The target was Type IV secretion protein Rh from Paenibacillus, possibly a single domain of it.

Target sequence: MVKATGEGKTVTYSYNGDGLLYERTEGDQTIRYYYDEEAKLIAEAQVTSGKAELTYAYFYDLYGQLWARQDKQTGKLEYYQLNGHGDVVGLVDEVKF

Starting minibinder sequence: QNDSEISVELLVSLMISTSRIFKKLAKKLGKKISRKKVIKYMKKQFNVSEKAEKYLIEEFNLMKAQLQ

This is the structural model for those sequences.
């Protein structure tokens, strides 16, 4: 059986009371998004049979810049790669010099 | 006592509170910030179960790593 390649998929969105994305459903996969009091994305959870399990946590430095995320199912850290101007240009699984 | 299941919403609430406290203290203390004191404070304020404490410690360690 050929697996779906993503073409023609139906994606639905719901939003919370602040207008931020709350859930995204694609096929049978539902992702719920959580925000801190500054409206920064802080966590994601996969919702299965009405039960949420954390999948990602997002970490910000003291000045609000996103610097890492953690896969909550494996514990693996991924670090956002910055250019010389402080812009995020990538995501790596360890810090490189 | 009633820690048979911890909701994601409770965990996220703890993450938000820990981040707020960490940010405030890290600006004053830098690398001198005490994990033991922060975790003790959080456990007292939020009736943190043994399972939830593990998440609290893990989140603190990750936040402190940014100071390296």
């Amino acid at each position: 059986m050929v697996k779906a390649t993503g073409e023609g998929k139906t994606v639905t969105y719901s939003y919370n009371g602040d207008g931020l994305l709350y859930e995204r459903t694609e096929g049978d996969q539902t992702i719920r998004y959580y925000y801190d009091e500054e409206a920064k994305l802080i966590a994601e959870a996969q919702v299965t049979s009405g039960k949420a399990e954390l999948t990602y946590a997002y970490f910000y430095d003291l000045y609000g810049q996103l610097w890492a995320r953690q896969d909550k199912q494996t514990g693996k850290l991924e670090y956002y790669q910055l250019n010389g101007h402080g812009d995020v240009v990538g995501l790596v699984d360890e810090v490189k010099f | 006592q009633n820690d048979s299941e911890i909701s994601v919403e409770l965990l996220v609430s703890l993450m938000i509170s820990t981040s707020r406290i960490f940010k405030k203290l890290a600006k004053k203390l830098g690398k001198k910030i005490s994990r033991k004191k922060v975790i003790k404070y959080m456990k007292k304020q939020f009736n943190v179960s043994e399972k939830a404490e593990k998440y609290l410690i893990e989140e603190f360690n990750l936040m402190k790593a940014q100071l390296q």

All structures and binding changes described here were predicted by computation, and none was observed experimentally.

In the E9R variant, predicted recognition of the target was far poorer than in the starting design. E9, on the binder's first helix, had formed a salt bridge with target R32 and had both hydrogen-bonded to and rested against target Y34. The variant could not be placed reliably, but arginine would put a positive charge beside R32, probably turning attraction into repulsion. The starting sequence remained the working design.

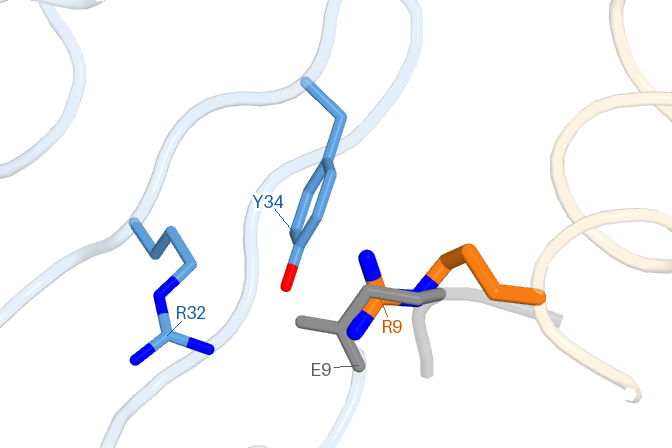
E9R laid onto the earlier design's pose near target R32 and Y34, with the old side chain gray, the new one orange and target residues blue. Throughout, dashed lines are the polar contacts of just the one model drawn; only those that persist from model to model count as bonds in the text.

Predicted binding after M15F+A26V+E59Q was reduced. On the binder's first helix, M15 had touched target I42 and A57, and A26 had touched target L62. On its third helix, E59 had lain against target F59 and paired with target K72. The larger side chains at 15 and 26 may have crowded the interface, but with three substitutions and no dependable pose, the cause stayed unresolved.

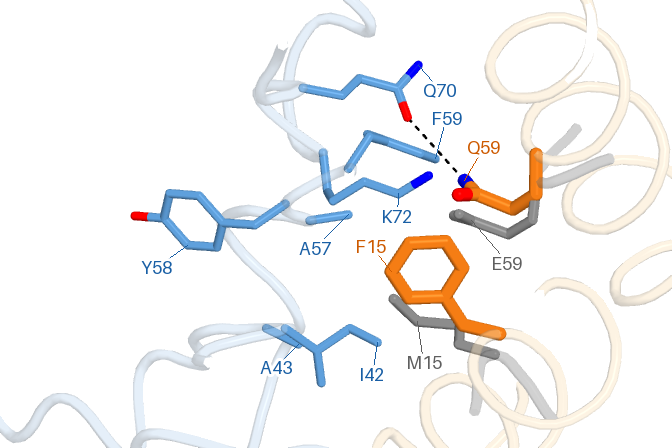
M15F and E59Q with target I42, A57, F59 and K72.

Modelling Q66K suggested essentially unchanged binding. Q66, on the binder's third helix, had hydrogen-bonded to target W67 and the backbone of target D61. Lysine lost those bonds but still lay against both residues, while binder M15 lost contact with target I42. The hydrogen bonds therefore seemed dispensable, at least with a long side chain in place. The working design kept Q66.

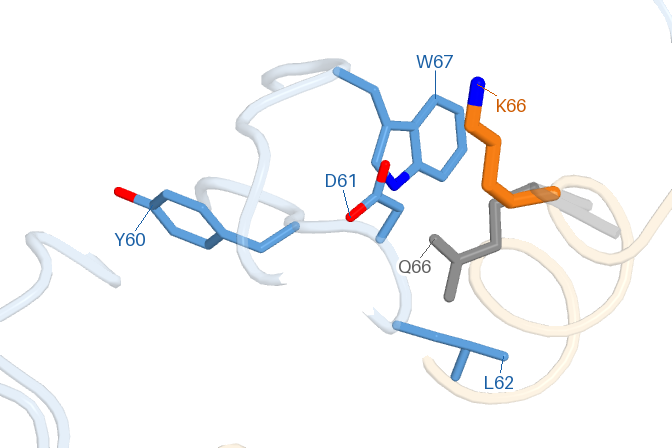
Q66K with target D61, L62 and W67.

With E9V+A26W+M63I, the binder was predicted to underperform the working design by a wide margin. Valine could not reproduce the polar bonds from E9 to target R32 and Y34, and tryptophan added considerable bulk where A26 had met target L62. Binder M63 had made no lasting target contact. No trustworthy pose emerged, and although losing E9 was a plausible cause, the other substitutions could also have contributed.

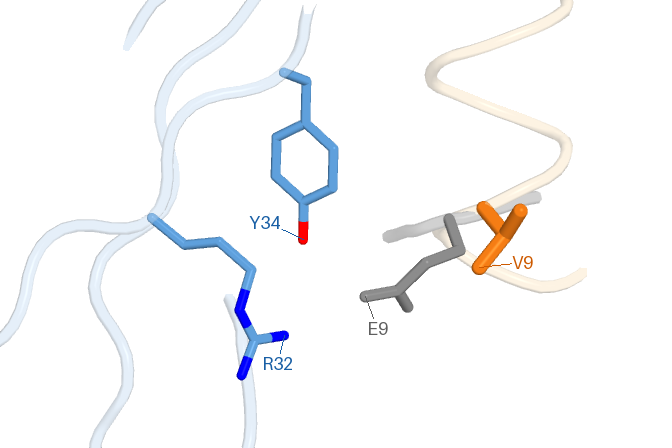
E9V laid onto the earlier design's pose near target R32 and Y34.

Taken on its own, V12I appeared to disfavor binding in the model. V12, on the binder's first helix, had sat against the ring of target Y34. Isoleucine is similarly hydrophobic and branched but one carbon larger, so the result hinted at a snug site with little spare room. The variant's placement was too uncertain to confirm this.

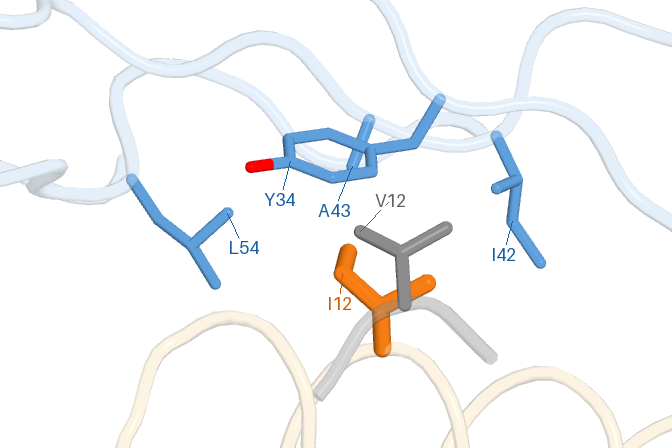
V12I with target Y34, I42 and L54.

Relative to the working design, E9Y was predicted to strongly disfavor complex formation, and it yielded no reliable pose. Tyrosine can form hydrogen bonds, but it is bulky and lacks the charge to pair with target R32. Since positive, aliphatic and aromatic replacements had all appeared in much poorer variants, binder position 9 probably depended on its carboxylate.

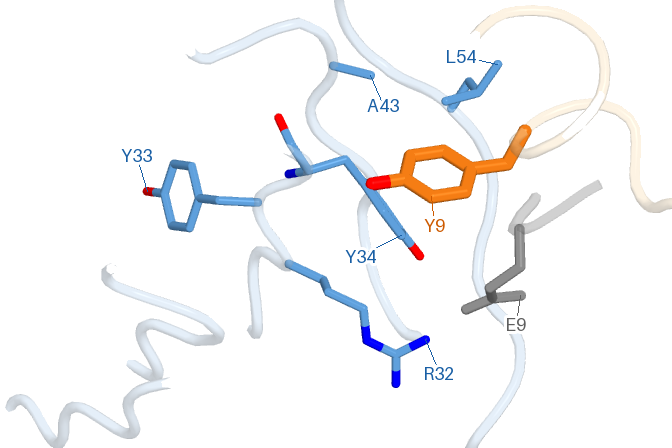
E9Y laid onto the earlier design's pose near target R32 and Y34.

In the L62I variant, predicted recognition of the target was greatly improved. The binder's L62, on its third helix, had contacted F59 and L77 on the target's strands. Isoleucine kept these contacts and also reached target W67. The two side chains have the same size, but isoleucine branches closer to the backbone, a shape that apparently fitted this hydrophobic patch better. This variant became the working design.

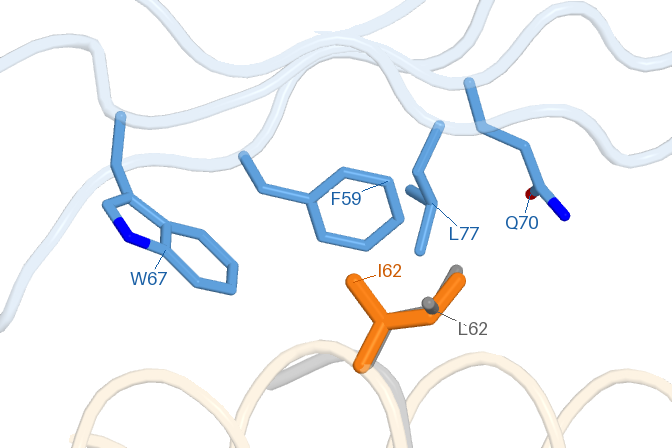
L62I with target F59, W67 and L77.

Computed binding after E59L was about the same. Leucine preserved the contact with target F59 but gave up the salt bridge to target K72. Elsewhere, binder E9 and L11 no longer rested against target Y34 and L54, respectively. Either the salt bridge contributed little or a more hydrophobic side chain made up for it. The substitution was not carried forward.

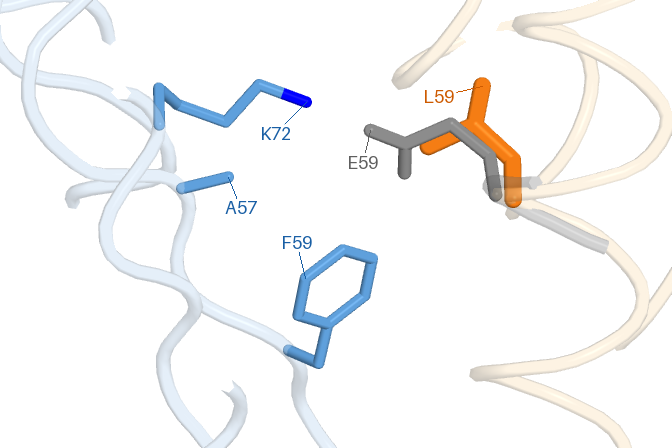
E59L with target A57, F59 and K72.

Modelling M15L+I16V+I62S suggested far poorer binding, with no credible placement on the target. Binder M15 had touched target I42 and A57, and I16 had touched target D36; both received shorter hydrophobic replacements. Serine was the most drastic change, being too small and polar to cover target F59, W67 and L77 as I62 had. That made it a likely contributor, though it was not tested alone.

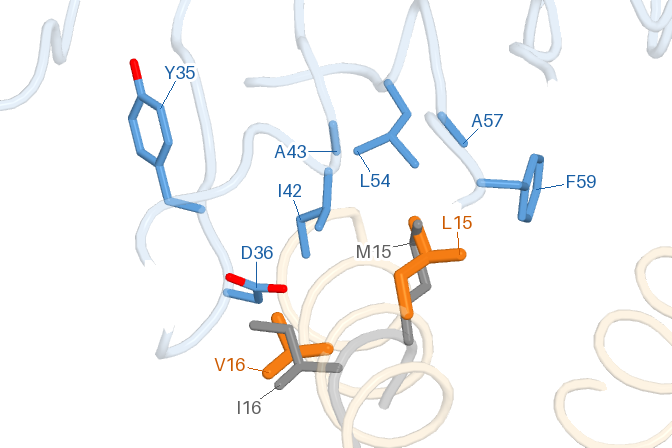
M15L and I16V with target D36, I42 and A57.

With I39P+E59T+Q66S, the binder was predicted to underperform the working design. T59 only grazed target F59 and made no salt bridge to K72. S66 kept target W67 but lost the contact with D61 and the hydrogen bond that Q66, in this working design, made to the backbone of target L62. Binder position 39 stayed off the interface, although proline could have strained the second helix. The first helix also gained some contacts and lost others, so no single cause stood out.

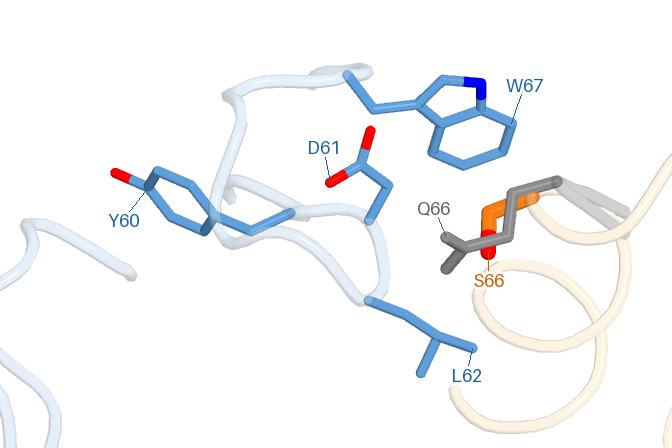
Q66S with target D61, L62 and W67.

Taken together, E58R+Q66L+L67E appeared to disfavor binding strongly in the model, and the pose was uncertain. Binder E58 had hydrogen-bonded to target Q70 and formed a salt bridge with K72, which arginine would be expected to repel. Leucine removed the hydrogen-bonding ability at binder position 66, and glutamate put a charge where L67 had brushed target L62. The reversal at 58 was a reasonable but unproven explanation.

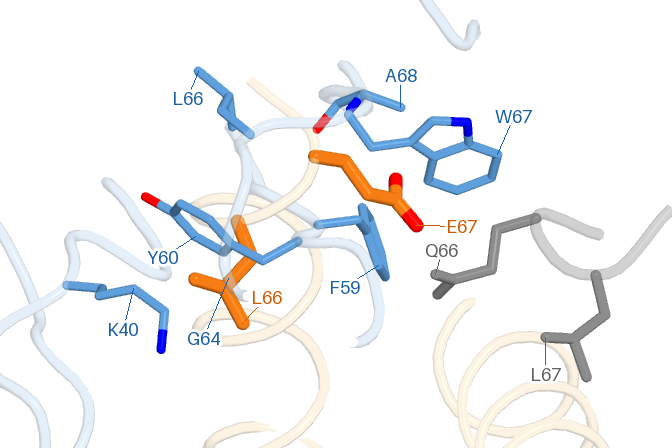
Q66L and L67E laid onto the earlier design's pose near target F59, Y60 and W67.

Relative to the working design, I16Y+K23I+Q66A was predicted to make complex formation much less favorable. Tyrosine introduced a large ring where binder I16 had met target D36, isoleucine replaced the flexible K23 beside target L62, and alanine removed most of the side chain that had lain against target D61 and W67. Without a dependable structure, crowding could not be distinguished from lost contact.

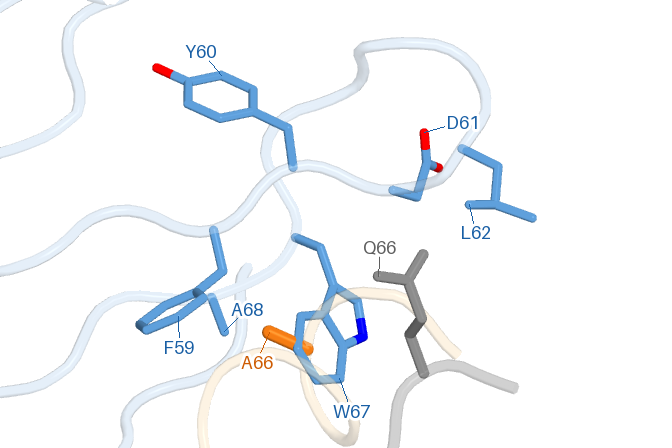
Q66A laid onto the earlier design's pose near target D61, L62 and W67.

In the K23S variant, predicted recognition of the target roughly equalled that of the working design. K23, on the binder's first helix, had leaned on L62 in a target loop, whereas serine scarcely reached it. Neither the length nor the charge of lysine seemed essential here, perhaps because binder F22, A26 and K27 also covered that leucine. K23 was retained.

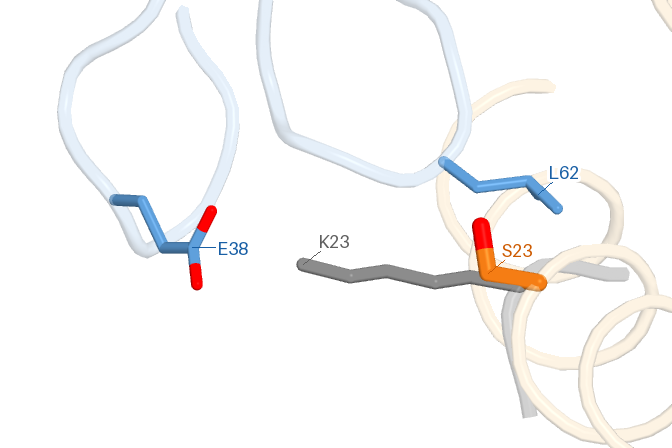
K23S with target E38 and L62.

Predicted binding after I62Y was sharply reduced. Binder I62 had fitted against target F59, W67 and L77, and an aromatic ring might seem a natural partner for such residues. Tyrosine, however, is longer, rigid and tipped with a polar hydroxyl. No reliable pose was found, but the loss suggested that this patch suited a compact aliphatic side chain.

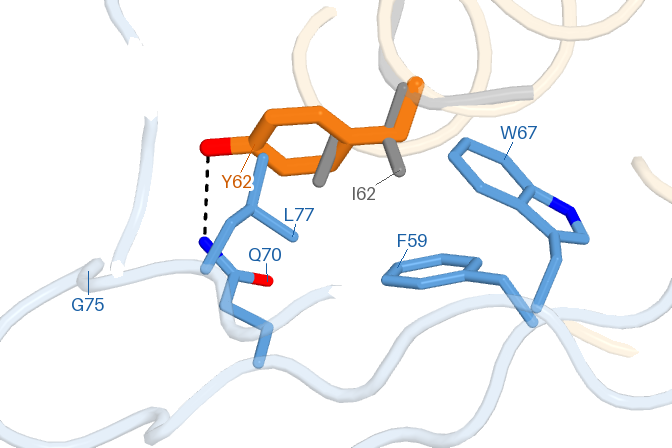
I62Y with target F59, W67 and L77.

Modelling V12L+I16L+I62Y suggested much poorer binding, and the binder could not be positioned with confidence. The leucines altered the side chains that had met target Y34 and D36. Because I62Y alone had already caused a large predicted loss, this variant showed only that they did not rescue it.

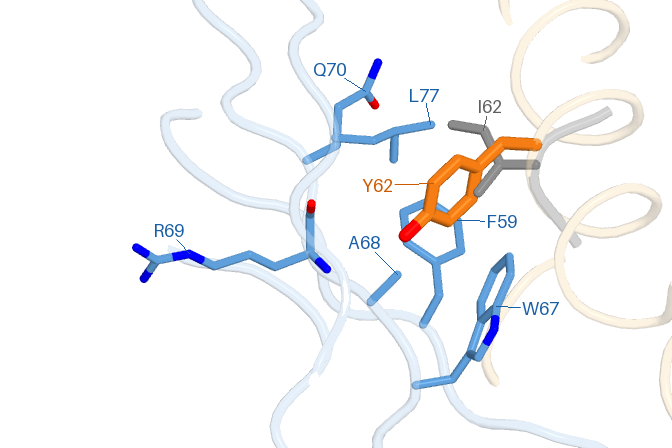
I62Y laid onto the earlier design's pose near target F59, W67 and L77.

With Q66T, the binder was predicted to perform like the working design. Threonine still touched target D61 and W67 but lost the hydrogen bond to the backbone of target L62. Elsewhere, binder I16 reached target E37 and binder L67 settled against target L62, while binder F22 and K27 left that leucine and E9 eased off target Y34. As with lysine, keeping contact with D61 and W67 seemed to matter more than hydrogen bonding. Q66 stayed.

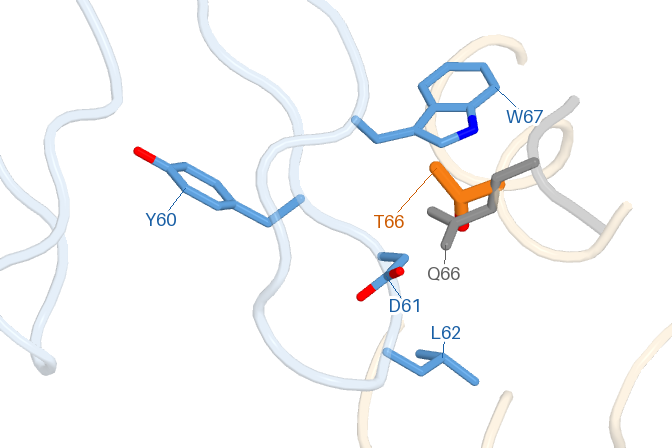
Q66T with target D61, L62 and W67.

Taken together, L11Q+E59Q+A65K appeared to favor binding in the model. On the binder's third helix, A65 had touched only target W67. Lysine kept that contact, extended to target L77 and formed a salt bridge with target E94, a natural use of its hydrocarbon stem and charged tip. Q11 still met target L54, and Q59 still met target F59 without pairing with K72. Binder E9 no longer rested against target Y34 but kept its polar bonds. The new contacts made K65 the likeliest source of the gain, though no variant isolated it. All three substitutions were carried forward.

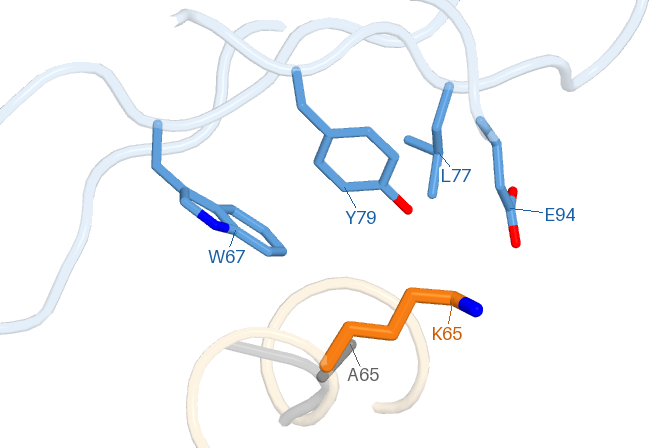
A65K with target W67, L77 and E94.

The best design overall thus carried L11Q+E59Q+L62I+A65K. It was predicted to bind far better than the starting design, with a confidently modelled interface.

Final sequence: QNDSEISVELQVSLMISTSRIFKKLAKKLGKKISRKKVIKYMKKQFNVSEKAEKYLIEQFNIMKKQLQ

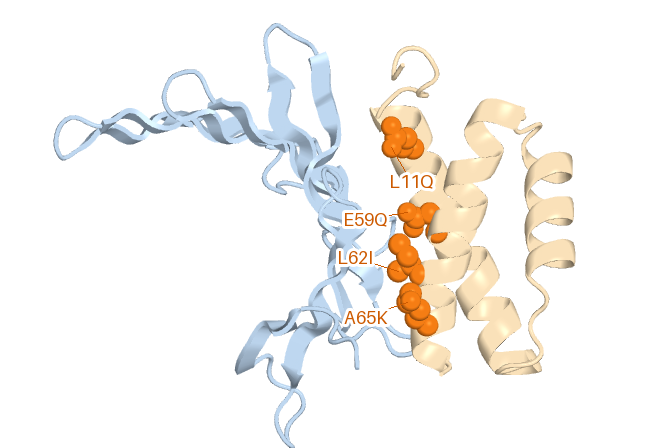
The final complex, with the target pale blue, the binder pale orange and side chains that differ from the start shown as orange spheres.

For this target, the predictions favored a close fit by the binder's first and third helices, supported by complementary charges. The clearest preferences were glutamate at binder position 9, facing target R32 and Y34, valine at 12 against Y34, and isoleucine at 62 on the hydrophobic patch around target F59 and L77. Lysine at 65, reaching target E94, and glutamate at 58, pairing with target K72, also looked suitable, although that evidence came from combined substitutions.

Binder positions 23, 59 and 66 were more tolerant, with the single substitutions at 59 and 66 preserving their contacts with target F59 and with D61 and W67, respectively. The predictions argued against removing the negative charge at 9, enlarging 12 or placing tyrosine at 62, and less firmly against serine at 62 or a positive charge at 58.